# Nanobody interface with an eL8/eL30-family protein

The site posed a mixed chemical problem: a binder had to cover nonpolar side chains while satisfying the acidic groups and exposed backbone around them. The target was a ribosomal protein eL8/eL30/eS12/Gadd45 domain-containing protein from Gemmatimonadota. All structures and binding changes here were computed, and none was measured.

Target: MIGMDAAQQRKLVGLIGLGVRGRGAIIGVQQVREAARRGKLHLAIAAPDASSNSLEKVLPLLHARGITVVAGPSAVELGSAAGREATAVIGIVDKGLAKGIRALSLGPMPDTRRDGEELG

Starting nanobody: QVQLVESGGGVVQAGGSLRLSCAASGSNVSILVMAWYRQAPGNVRRLVAAIWLRANYTNYEDSVRGRFTISRDNAENTVSLQMNSLKPEDTAIYYCNVIYRRKGSTSRLSSWGQGTQVTVSS

Structure prediction before any mutation:
């Protein structure tokens, strides 16, 4: 789900942090792949600037399993949200948290458009 | 920062085809994801198709799978949406969206096109 504004991205980062602390989130390509194969994931957040190798290992598998993938912040910011170094993907195993994240990504777009709007 | 040029909308009969195009340009930027969204009257803007440029990976909304194809044109940072077997429920304003960053930065930025109307008559 691309197109989140800056406020939506900040809320996403906050929800990821809560998920990690509450053990509702899985961090990293290998762990996310394993959770997806076991049917534990309700949603995933992938960093658009992650390496092609990392994204290619995870995105097709998530899609084949019907798992929604949200375009997250940068890999550095995604890692920071989880208290880690740069991270390509985080998987959400808590159903309520996944619902909250989906609601952010489906919010209406403002009519006014600004090229290069910061999403920090 | 990033400028988007959209083209290709219009009116067609059900069963017909249209091809939308979106060219993204900007100095000192890396384009990461390009996508098409659509918004029917009274509804929220919803994802139709996306291409993840660093993964060479595409994904589609279920209702368009097999009928629509998003592809990267030879001119880099230009994507097209080929829309075949169009149905009246495909009627919407279609928007191009791009996720990008400035080179040397970790910021994630986005831009939207102005939208182009697609109308499919019975």
């Amino acid at each position: 789900m691309i197109g989140m504004d800056a406020a939506q991205q900040r809320k996403l980062v906050g929800l990821i942090g809560l998920g990690v602390r509450g053990r509702g989130a899985i961090i990293g390509v290998q762990q996310v792949r394993e959770a997806a194969r076991r049917g534990k994931l309700h949603l995933a957040i992938a960093a658009p600037d992650a390496s092609s190798n990392s994204l290619e290992k995870v995105l097709p598998l998530l899609h084949a399993r019907g798992i929604t993938v949200v375009a997250g912040p940068s890999a550095v910011e995604l890692g920071s949200a989880a208290g880690r170094e740069a991270t390509a993907v985080i998987g959400i195993v808590d159903k309520g948290l996944a619902k909250g994240i989906r609601a952010l990504s489906l919010g209406p777009m403002p009519d006014t458009r600004r090229d290069g709007e910061e999403l920090g | 920062q990033v400028q988007l040029v959209e083209s290709g909308g219009g009116v067609v009969q059900a069963g017909g085809s249209l091809r939308l195009s979106c060219a993204a340009s900007g100095s000192n930027v890396s384009i990461l994801v390009m996508a098409w969204y659509r918004q029917a009257p009274g509804n929220v803007r919803r994802l139709v198709a996306a291409i993840w440029l660093r993964a060479n990976y595409t994904n589609y909304e279920d209702s368009v799978r097999g009928r629509f194809t998003i592809s990267r044109d030879n001119a880099e940072n230009t994507v097209s949406l080929q829309m075949n077997s169009l149905k009246p429920e495909d009627t919407a304003i279609y928007y191009c969206n791009v996720i990008y960053r400035r080179k040397g930065s970790t910021s994630r930025l986005s831009s939207w096109g102005q939208g182009t109307q697609v109308t499919v008559s019975s």

Nanobody numbering is sequential. Replacements were always in the binder, and each design was compared with its parent, the best design up to that point.

## CDR1 and CDR3

L32→W replaced a CDR1 leucine that lay against target P48 and D49. Predicted affinity was retained from the parent. Tryptophan touched the same residues, while binder R101 lost its salt bridge to D49 and binder R108 gained a hydrogen bond to the target backbone, so the changes may have cancelled.

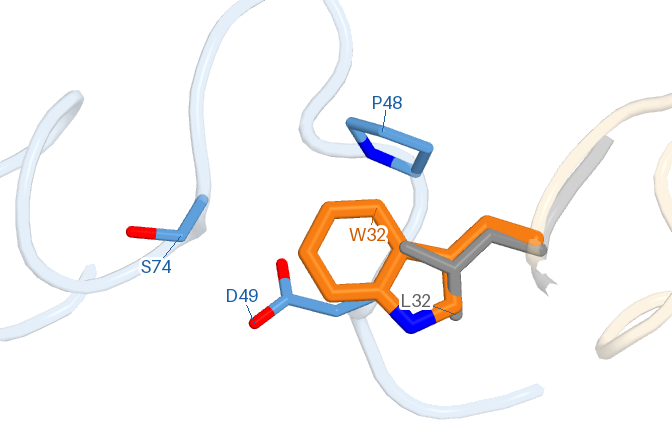
L32→W beside target P48, D49 and S74, with the old side chain gray, the new one orange and target residues blue. Dashes in these pictures mark polar contacts in a single prediction; the text follows the consensus of the predictions, so the two can differ.

R108→T changed a CDR3 arginine that touched target P73 and hydrogen-bonded to the backbones of G72 and L119. The modelled complex was tighter. Threonine kept the backbone pairing with L119 and nestled against S74 and L119. A short, branched side chain probably suited this extended stretch. The design became the parent.

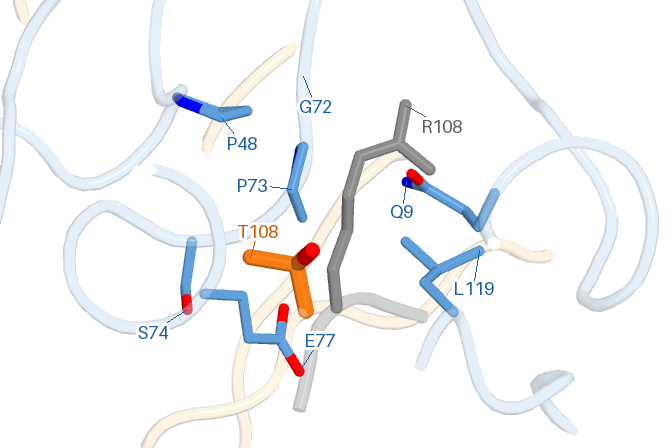
R108→T among target G72, P73, S74 and L119.

S107→K altered the neighboring serine, which only grazed target S74. Against the parent, it tied on predicted affinity. Lysine reached target E77 and formed a salt bridge with E118, perhaps too exposed to water to add much.

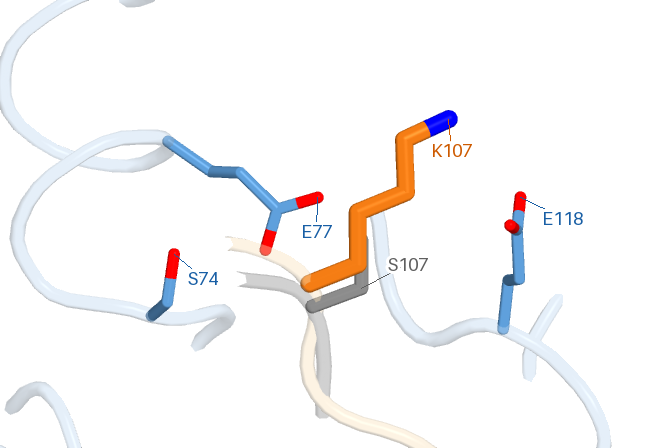
S107→K with target S74, E77 and E118.

## CDR2 and the nonpolar patch

W52→Y replaced the CDR2 tryptophan that covered target A46, P48, L55, L59, V69 and A71. It was predicted to make a far looser binder. Tyrosine held on to only A46 and L59, suggesting that its smaller ring could not span the patch.

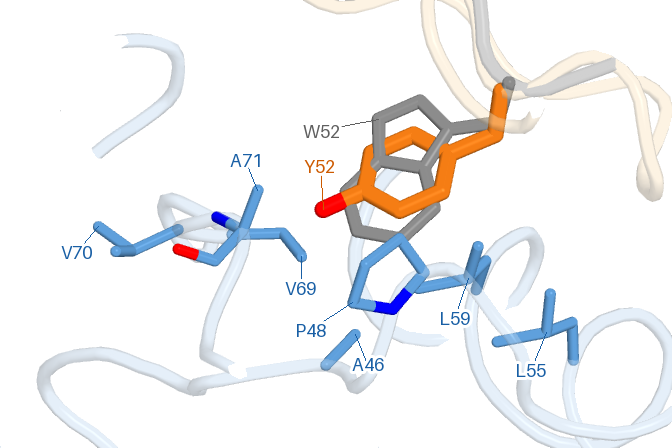
W52→Y facing target A46, P48, L55, L59, V69 and A71.

A55→P + I99→M + L109→V changed residues that touched target L55, I2 and P48, and E118, respectively. Computed affinity diminished. Proline and methionine both widened their contacts, but valine made no lasting contact and binder R54 lost its hydrogen bonds to the target. Proline may have distorted CDR2, though no single replacement could be blamed.

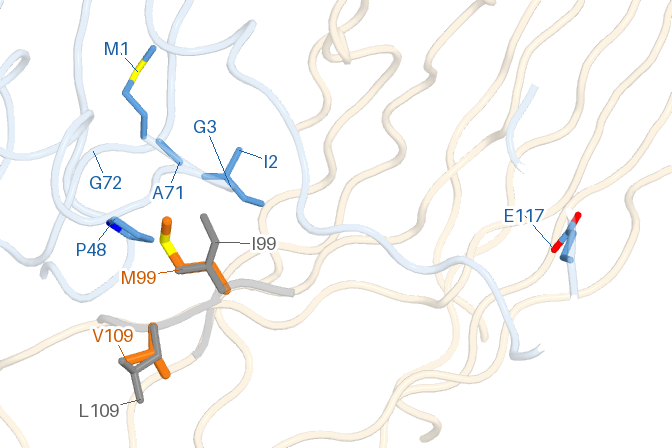
I99→M and L109→V with target M1, I2, P48, A71 and E117.

W52→Q + R54→I + A55→P replaced the tryptophan on the patch, the alanine against target L55, and an arginine hydrogen-bonded to target D49, A50 and S52. The predicted complex was much weaker, with no reliable binding geometry. Losing nonpolar cover and polar bonds together was a plausible cause.

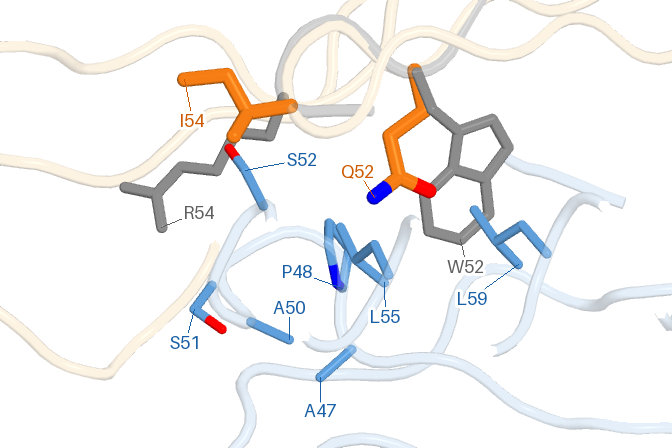
W52→Q and R54→I, overlaid on the parent's pose near target P48, A50, S52, L55 and L59.

## Around target D49 and the C-terminal tail

R101→K exchanged the CDR3 arginine that formed a salt bridge with target D49. The variant matched the parent in predicted affinity. Lysine preserved the bridge, so arginine's particular shape appeared unnecessary.

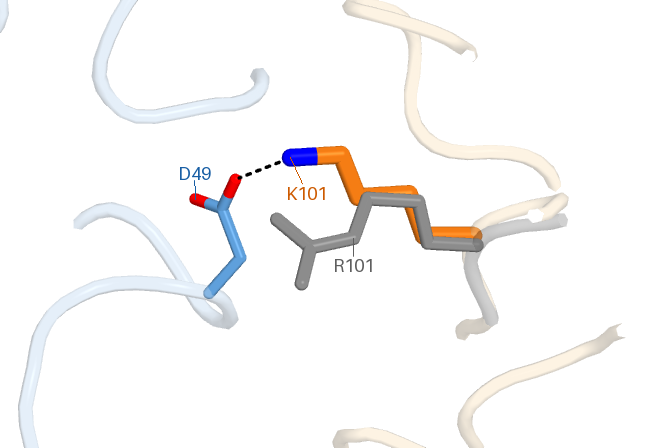
R101→K next to target D49.

R54→M + N97→D + S107→N changed the arginine bonded to the target's D49 loop, an asparagine that brushed I2 and G3, and the serine near S74. This was predicted to loosen binding greatly. N107 hydrogen-bonded to target E118 and D97 touched I2, but methionine only skimmed the loop. The lost arginine bonds or a carboxylate beside nonpolar I2 could have been responsible.

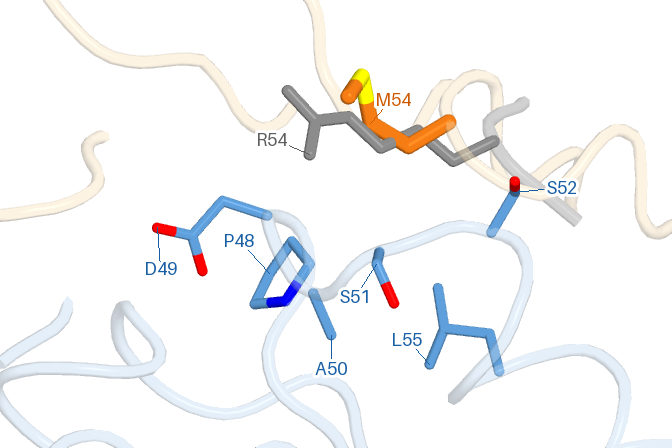
R54→M near target P48, D49, A50 and S52.

T108→D replaced the threonine that rested on target S74 and L119. Modelled affinity fell sharply. The backbone pairing with L119 survived, but the side-chain packing was lost and the new carboxylate lay near target D49, which probably repelled it.

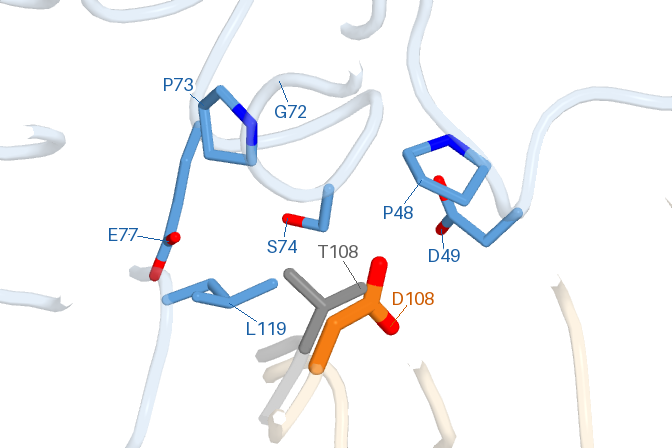
T108→D with target D49, S74, E77 and L119.

W52→I + N97→V + L109→P changed the tryptophan on the patch, the asparagine near target I2 and the leucine against E118. The complex was predicted to be weaker. Isoleucine reached only P48, valine touched I2, and proline had no persistent partner. Binder T108 also lost its backbone bond to L119. Both the uncovered patch and the disturbed pairing may have contributed.

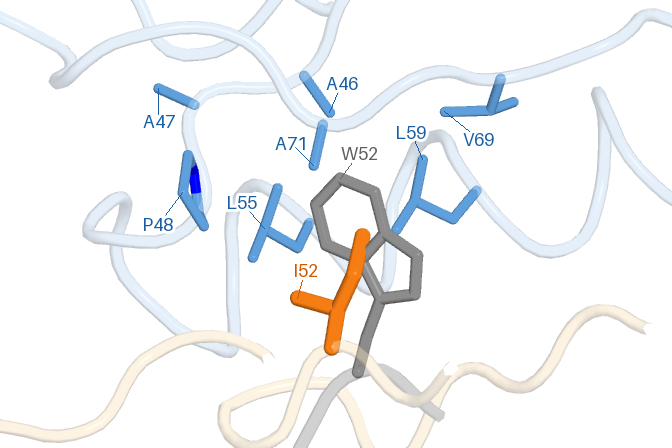
W52→I facing target A46, P48, L55, L59 and V69.

L32→I + S107→T + S110→G altered the leucine on target P48 and D49, the serine near S74, and a serine that touched L119 and paired with the E117 backbone. The variant lost heavily to the parent on predicted affinity. Its placement was too uncertain to explain why, though glycine could have made the paired segment too flexible.

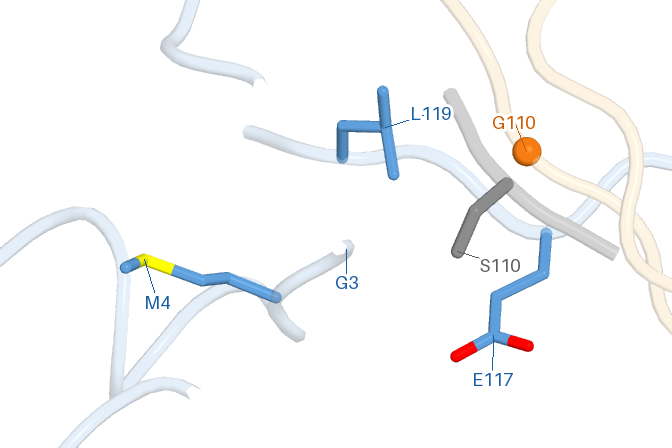
S110→G near target G3, M4, E117 and L119.

T108→Q + L109→E + S110→N changed the CDR3 stretch that ran along target E117, E118 and L119. The predicted binding was neither tighter nor looser. Those tail contacts disappeared, but Q108 touched target P48, P73 and S74 and hydrogen-bonded to the G72 backbone, while N110 bonded to the M4 backbone. This alternative arrangement apparently compensated.

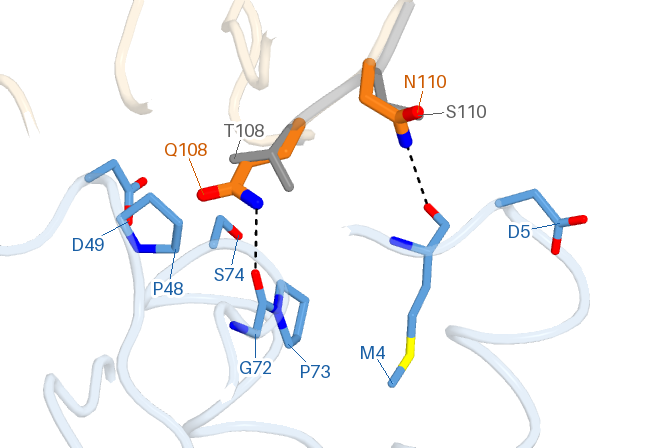
T108→Q and S110→N with target M4, P48, G72, P73 and S74.

T108→S removed a methyl group from the residue lying against target S74 and L119. Predicted affinity diminished. Serine kept the L119 contacts but lost S74, and binder I99 and W112 also lost packing. Small size alone was evidently insufficient, and the methyl probably helped seat the loop.

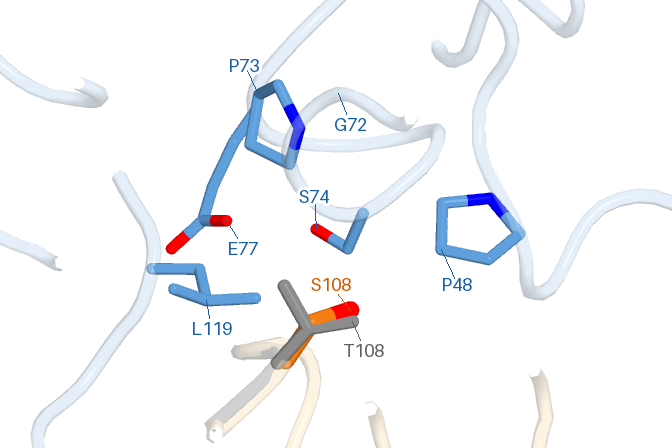
T108→S among target P73, S74 and L119.

## The helix face and the edges of the patch

A55→W replaced the CDR2 alanine that sat against L55 in the target helix. The computed complex was far weaker, and no dependable pose emerged. There was probably too little room for an indole ring.

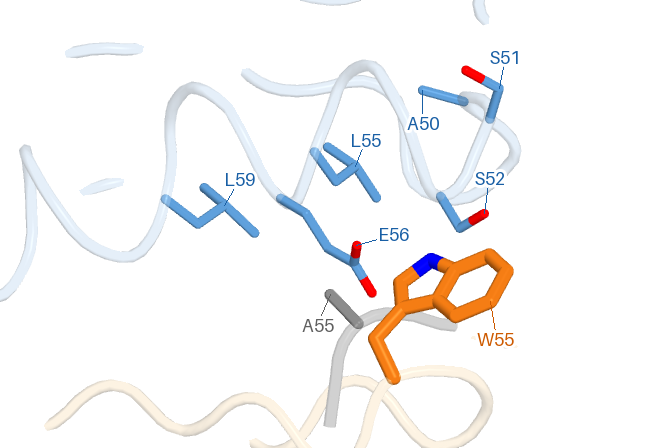
A55→W near target S52, L55, E56 and L59.

W52→N changed the tryptophan spanning the patch from target A46 to A71. It fell far behind the parent in predicted affinity and could not be placed with confidence. As with the other replacements here, a smaller side chain likely left the patch uncovered.

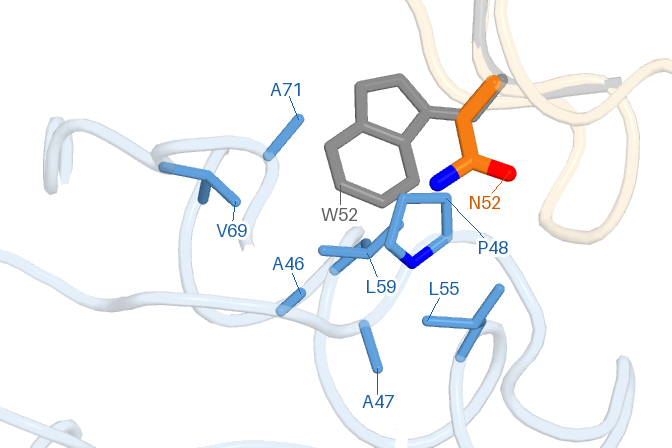
W52→N, overlaid on the parent's pose near target A46, P48, L55, L59 and V69.

Y57→F removed the hydroxyl from a CDR2 ring that leaned on target L59 and H63. It was predicted to make a tighter binder. Phenylalanine kept those contacts and added P60. The hydroxyl had shown no hydrogen bond to the target, so a wholly nonpolar ring probably fitted the helix better. This design became the parent.

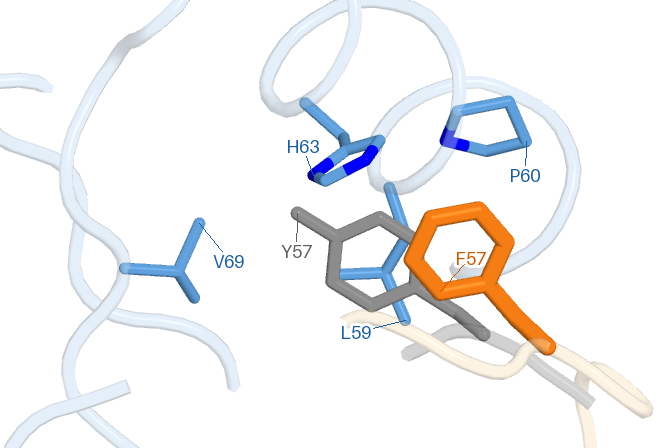
Y57→F against target L59, P60 and H63.

I31→L + V33→I + R101→Q changed an isoleucine with no regular target contact, a valine that grazed target P48, and the arginine paired with D49. Predicted affinity improved, and the replacements were kept. I33 packed against target I2 and P48, Q101 hydrogen-bonded to D49, and L31 still made no steady contact. Fuller packing was a plausible reason, but none of these replacements was tested alone.

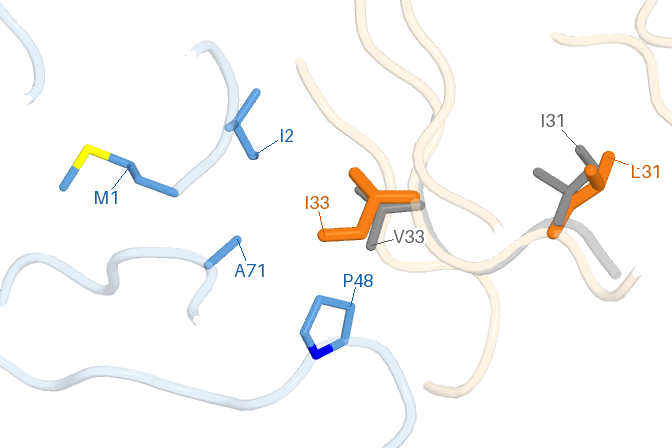
V33→I and I31→L with target M1, I2, P48 and A71.

## The whole interface

The best design carried I31→L + V33→I + Y57→F + R101→Q + R108→T. It had a confidently modelled interface and was predicted to bind far better than the starting nanobody.

Final nanobody: QVQLVESGGGVVQAGGSLRLSCAASGSNVSLLIMAWYRQAPGNVRRLVAAIWLRANFTNYEDSVRGRFTISRDNAENTVSLQMNSLKPEDTAIYYCNVIYQRKGSTSTLSSWGQGTQVTVSS

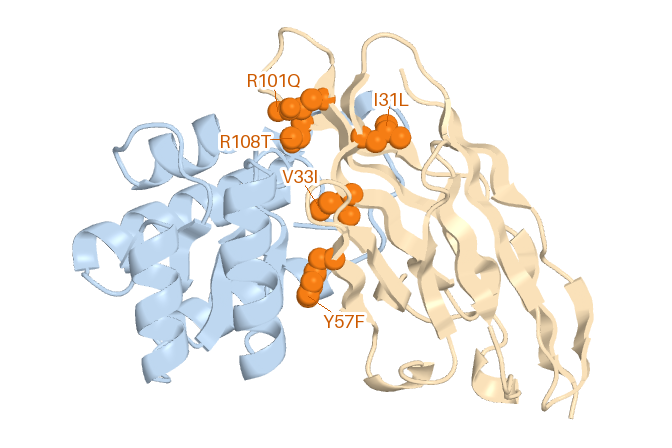
The final complex, with the target pale blue, the binder pale orange and side chains that differ from the start as orange spheres.

The predictions favored a broad nonpolar anchor, with binder W52 covering the target patch around P48, L55, L59 and V69. Beside it, they favored a small residue at binder position 55 and phenylalanine at 57 against the helix. Binder I33, Y37 and I99 supplied packing around target I2.

At the target's D49 loop, the favored designs kept binder R54 for backbone hydrogen bonds and a hydrogen-bond donor at 101, which did not have to be charged. Along the target's tail, they paired the backbones of binder T108 and S110 with the target backbone, and threonine was the best single replacement tried at 108.

The changes to avoid, according to the predictions, were a smaller side chain at binder position 52, a bulky one at 55, and serine or a negative charge at 108. Extra bulk at 32 and an added salt bridge from 107 brought no predicted gain.